The target was a DUF3861 family protein from Pseudomonadota: MQMRQYRYRVTLEQLTDSHGVPTDRKPLQFEVGNHDDIISVVTWIRSRGDFSSQAEAAAFGVGLKLFGGAILANKDDPLLSSFLPQLYQFVKDFKAGSSDIQGKE

The starting binder was a nanobody (VHH): QVQLVQSGGGLVQAGGSLRLSCAASVRLNEAYFVGWYRQAPGKQRELVADISGDGSTKYADSGKGRFTISRDNAKNTVYLQMNRLKPEDTAVYYCHALNVPHMLDDAWGQGTQVTVSS

Residues are numbered sequentially along each chain, not by an antibody scheme. The largely helical site combined nonpolar side chains (Val41, Trp44, Tyr88, Val91), lysines (Lys65, Lys92, Lys95) and a loop bearing His35 and Asp36. The binder initially engaged it mainly through CDR3, with further contacts from CDR1, CDR2 and the framework. All structures and effects on binding were computed, so they are plausible estimates rather than measurements.

The CDR3 mutations H102R and L104E together reduced predicted binding. His102 had hydrogen-bonded to the backbone of target His35, and Leu104 had rested on target Ser40, Val41 and Trp44. No reliable complex emerged. A carboxylate may suit that mostly nonpolar patch poorly, but neither mutation was isolated. The starting sequence remained the working design.

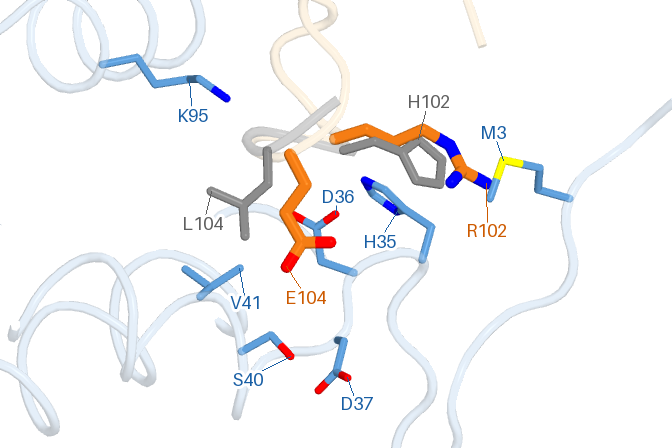
H102R and L104E, with old side chains in gray, new ones in orange and target residues, including His35, Ser40 and Val41, in blue. These views use one predicted model apiece and draw its polar contacts as dashes; the text goes by what most predictions agree on, which may be fewer bonds.

D106E, in CDR3, was expected to reduce affinity. Asp106 had formed a salt bridge with target Lys95, and the mutant could not be placed with confidence. Because glutamate keeps the charge, side-chain length appeared to matter.

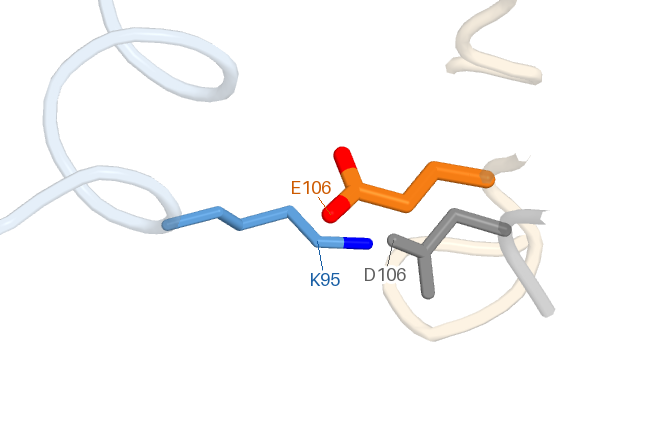
D106E beside target Lys95.

L104F also lowered predicted binding. Leucine had fitted against target Val41 and Trp44, whereas the phenylalanine design had no dependable binding mode. A rigid ring may be too bulky there, despite being hydrophobic.

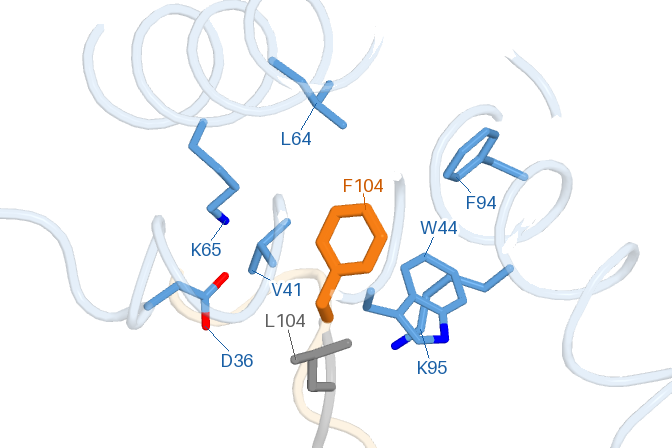
L104F with target Val41, Trp44 and Phe94.

Predicted binding was essentially unchanged by D54G in CDR2 with M103I in CDR3, and the pair was not kept. Asp54 had only grazed target Pro85, and glycine made no stable contact. Ile103 preserved the backbone hydrogen bonds to target Asp36 and Lys95 and still packed against Val41, Trp44 and Val91, though it reached less of the site than methionine. Binder Leu98 lost contact with target Val91.

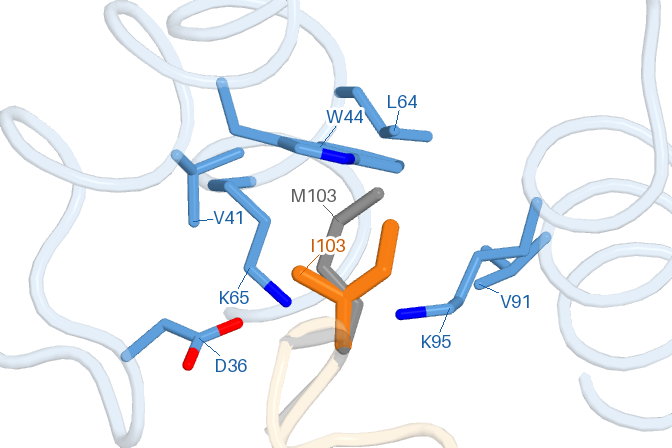
M103I among target Asp36, Val41, Trp44, Val91 and Lys95.

With F33Q in CDR1, predicted affinity fell. The phenyl ring had lain against target Tyr88, Gln89 and Lys92. The new arrangement was uncertain, but a flexible polar amide probably replaced that broad packing surface poorly.

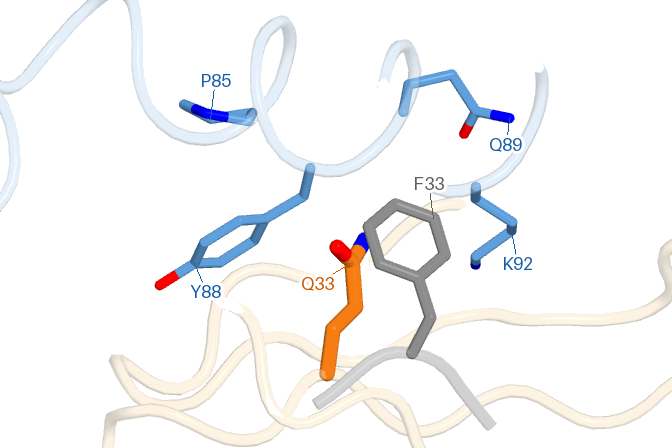
F33Q near target Tyr88, Gln89 and Lys92.

The CDR3 mutation L98I was expected to reduce affinity. Leu98 had contacted target Val91, Lys92 and Lys95, where the lysines offer hydrocarbon stems as well as charges. Moving the branch toward the backbone may have spoiled this fit, although there was no trustworthy complex to confirm it.

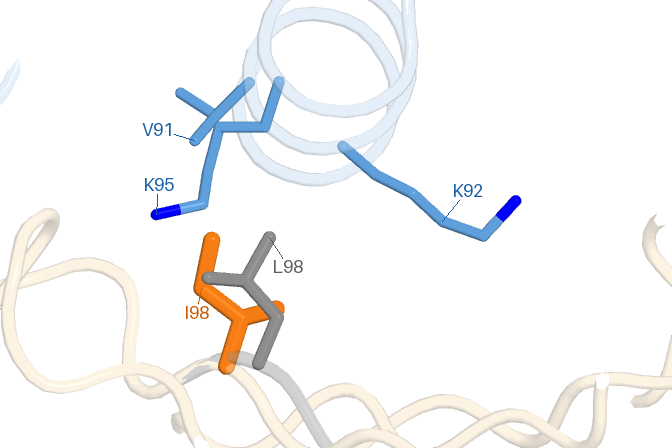
L98I with target Val91, Lys92 and Lys95.

V100L and P101A, both in CDR3, improved predicted binding and gave a new working design. Leu100 kept valine's contacts with target Tyr88 and Val91, reached Leu87, and took over the backbone hydrogen bond to Lys65 from binder position 101. Ala101 still touched target His35 but not Leu72. Binder Met103 lost contact with target Trp44 and Phe94, as did binder Leu104 with target Ser40. Either the longer side chain or the freer backbone could have helped.

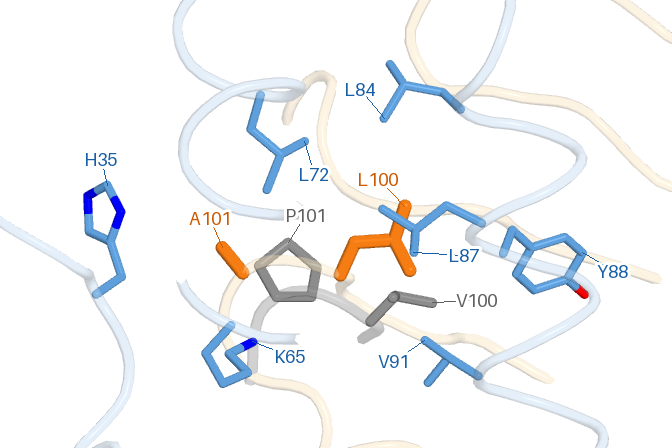
V100L and P101A with target His35, Lys65, Leu87, Tyr88 and Val91.

On this background, D106R greatly reduced predicted binding. The binder's position was unresolved, but the mutation replaced the acidic partner of target Lys95 with a like charge, presumably turning attraction into repulsion.

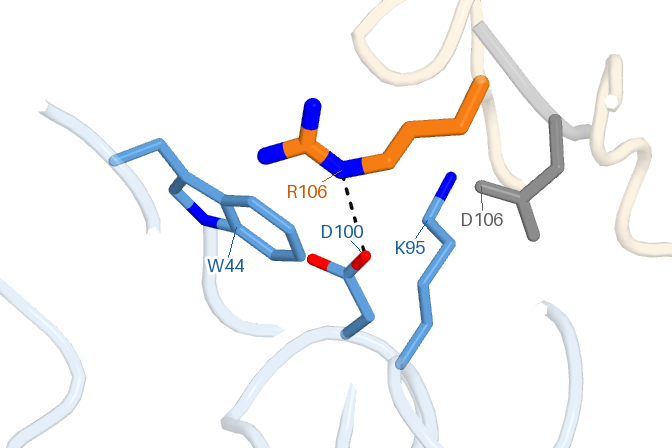
D106R near target Trp44, Lys95 and Asp100.

A large loss of affinity was also expected for L100Y. Leucine had nestled against target Leu87, Tyr88 and Val91, while tyrosine yielded no credible complex. A space that accepted valine and leucine may be too tight for a ring with a polar hydroxyl.

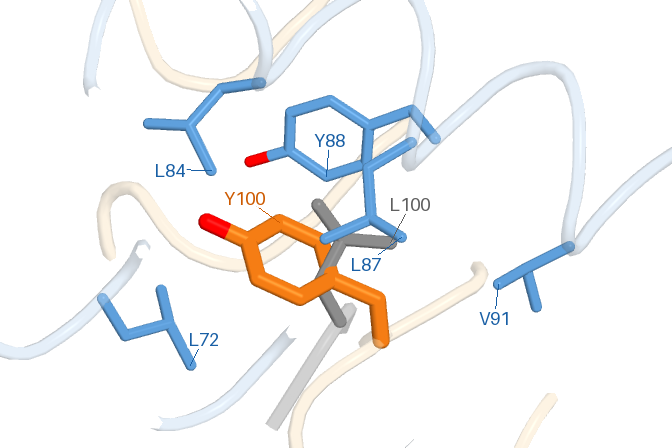
L100Y among target Leu72, Leu87, Tyr88 and Val91.

F33W with H102R was expected to enhance affinity, and both were carried forward. Phe33 by then lay against target Leu84, Pro85 and Tyr88, and tryptophan covered the same residues with a larger ring. Arg102 stayed against target His35 without histidine's hydrogen bond. Broader aromatic packing was a plausible cause, but the two contributions could not be separated.

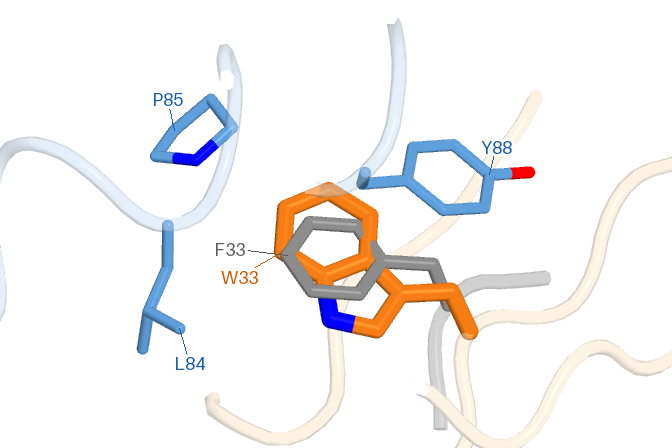
F33W beside target Leu84, Pro85 and Tyr88.

Predicted binding was reduced by D50T in CDR2. Threonine retained contact with target Tyr88 but gave up aspartate's salt bridge to target Lys92. Binder framework residue Tyr37 switched its hydrogen bond from that lysine to target Tyr88, and binder Leu100 lost its bond to target Lys65. A new contact between binder His96 and target Lys92 apparently did not compensate.

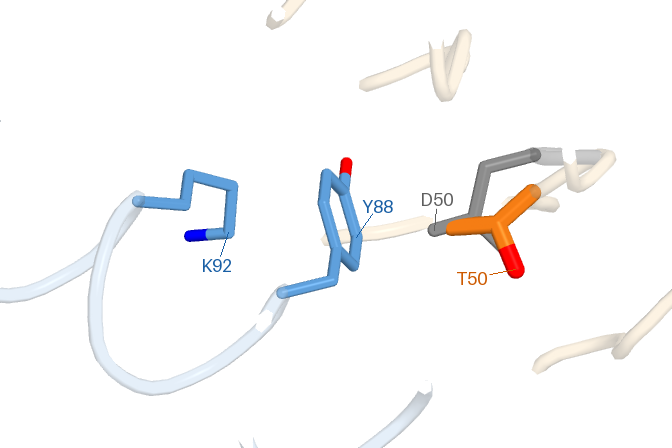
D50T with target Tyr88 and Lys92.

Combining R102T and M103D sharply reduced predicted affinity. Arg102 had leaned on target His35, and Met103 on target Val41, Leu64, Lys65 and Val91. The new contacts could not be established. Burying a carboxylate in methionine's largely nonpolar surroundings was a likely cost, though threonine may have contributed.

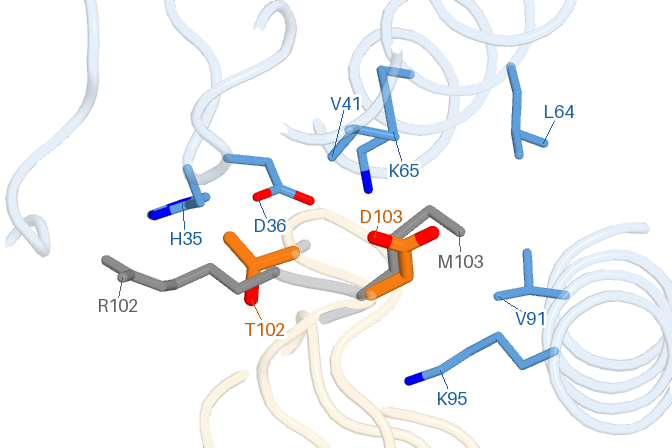
R102T and M103D with target His35, Val41, Leu64 and Val91.

R102P alone was expected to reduce affinity greatly. It removed the side chain lying against target His35 and left the binding mode uncertain. Proline's restricted backbone may have distorted the loop beside binder Met103, whose main chain bonded to target Asp36 and Lys95.

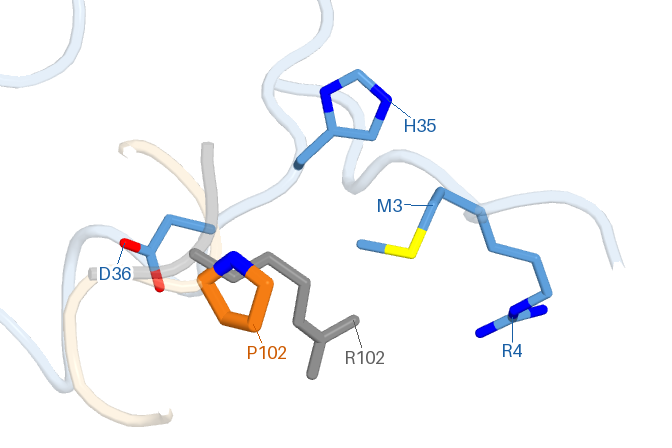
R102P near target His35 and Asp36.

Predicted binding also dropped steeply with L98R. Leucine had sat among target Tyr88, Val91, Lys92 and Lys95. No reliable placement was obtained for arginine, which would bring positive charge into a snug site flanked by lysines.

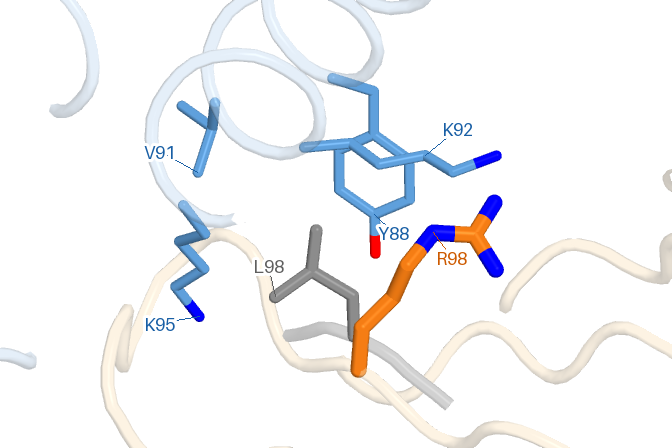
L98R among target Tyr88, Val91, Lys92 and Lys95.

M103I, this time on its own, improved predicted binding and entered the working design. Isoleucine kept the backbone bonds to target Asp36 and Lys95 and the packing against Val41, Lys65 and Val91, but not Leu64. The backbone bond to target Lys65 moved from binder Leu100 to Ala101, and Leu100 lost contact with target Leu72. A branched, less flexible side chain may have steadied the loop. The earlier neutral result could reflect either the accompanying D54G or the different neighboring residues.

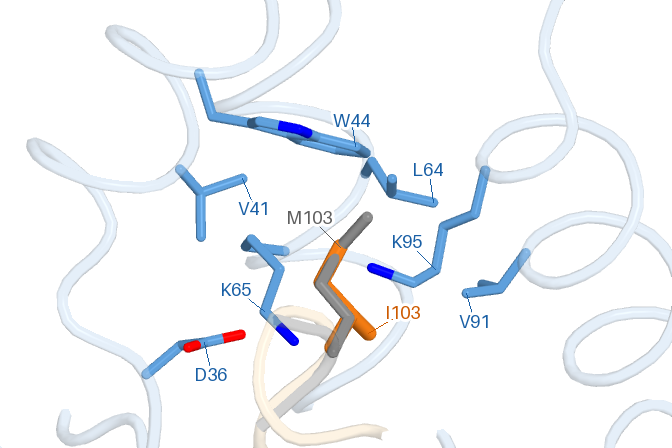
M103I with target Asp36, Val41, Lys65, Val91 and Lys95.

D105V, in CDR3, was expected to enhance affinity and was retained. Neither aspartate nor valine touched the target consistently, so the contacts did not explain the gain.

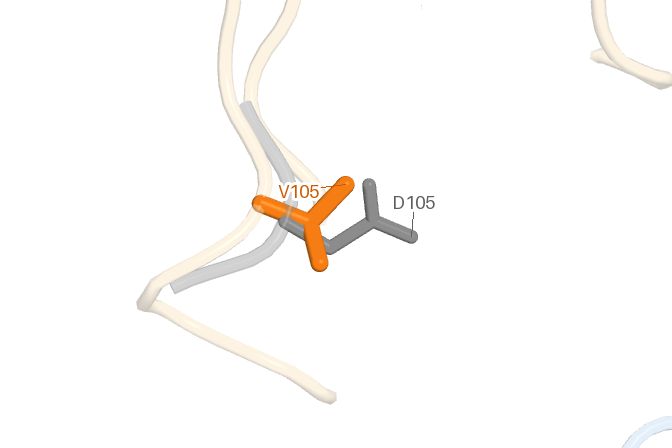
D105V, with no target residue close enough to be drawn.

D50R with L98F greatly reduced predicted binding. Arg50 still met target Tyr88, and Phe98 kept leucine's contacts with target Tyr88, Val91 and Lys95. Binder Tyr37 gained packing against target Lys92, but binder Leu100 and Asp106 lost theirs against target Val91 and Lys95, respectively. The ring may have displaced its CDR3 neighbors, arginine may have been repelled by target Lys92, or both.

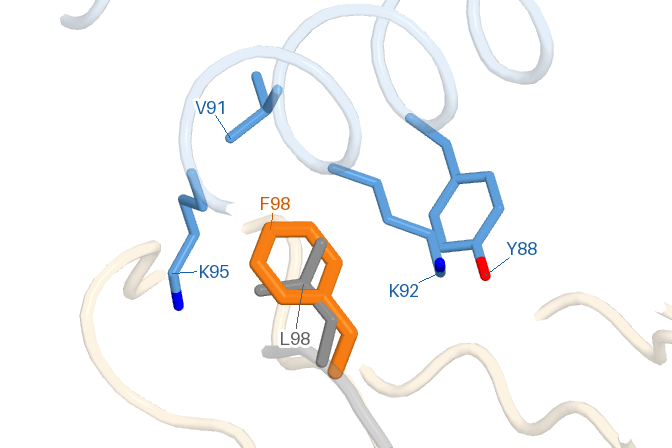
L98F with target Tyr88, Val91, Lys92 and Lys95.

The CDR1 pair E30D and V34R was expected to weaken affinity severely. Asp30 formed a salt bridge with target Lys75, which glutamate had only brushed, and Arg34, like valine, scarcely reached target Tyr88. Binder Tyr37 gained packing against target Lys92. These contacts did not account for the loss. Position 34 probably faces the nanobody's core, where arginine would be disruptive, but it was not tested alone.

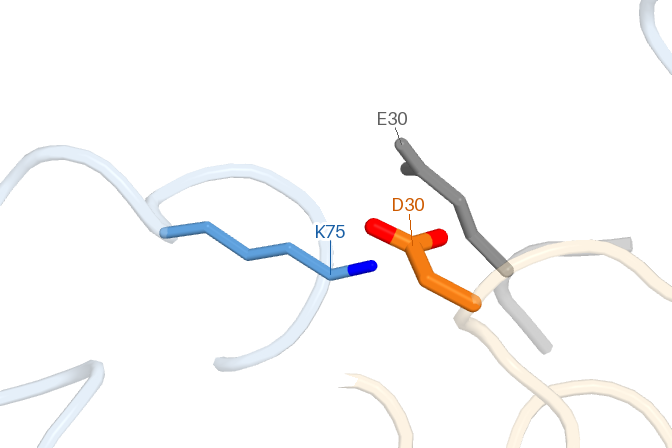
E30D beside target Lys75.

The best design carried F33W, V100L, P101A, H102R, M103I and D105V. Its interface was modelled with confidence, and its predicted binding was greatly improved over the start. Its sequence was: QVQLVQSGGGLVQAGGSLRLSCAASVRLNEAYWVGWYRQAPGKQRELVADISGDGSTKYADSGKGRFTISRDNAKNTVYLQMNRLKPEDTAVYYCHALNLARILVDAWGQGTQVTVSS

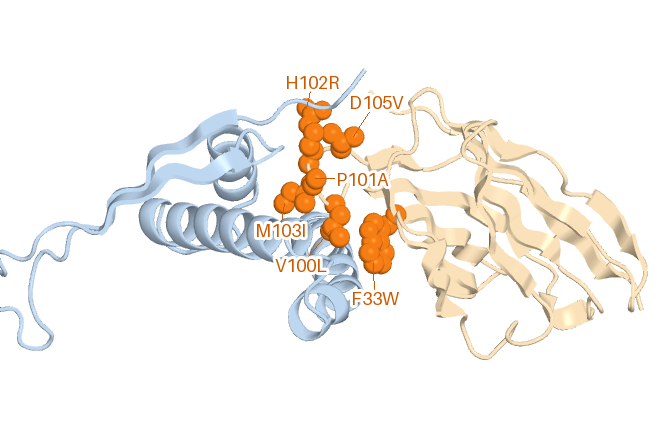
The final complex, with the target in pale blue, the binder in pale orange and side chains that differ from the start as orange spheres.

Overall, the predictions favored a CDR3 presenting medium-sized aliphatic side chains. Binder Leu98 and Leu100 covered target Tyr88 and Val91, binder Ile103 met target Val41 and Val91, and binder Leu104 met target Val41 and Trp44. The backbone at binder positions 101 and 103 secured the loop to target Lys65, Asp36 and Lys95. Alanine at 101, arginine at 102 and tryptophan at 33 were favored too, although, like Leu100, each arrived as part of a pair. Valine was preferred to aspartate at 105 for no evident structural reason.

Around this nonpolar center, the predictions favored short acidic side chains: binder Asp106 paired with target Lys95, and binder Asp50 lay near the hydrogen bond between binder Tyr37 and target Lys92, although its own salt bridge did not persist. They disfavored aromatic rings at binder positions 100 and 104, isoleucine or arginine at 98, glutamine at 33, threonine at 50, proline at 102, and a longer or positive side chain at 106. On the weaker evidence of paired mutations, they also argued against acidic residues at 103 and 104, phenylalanine at 98, and arginine at 34 or 50.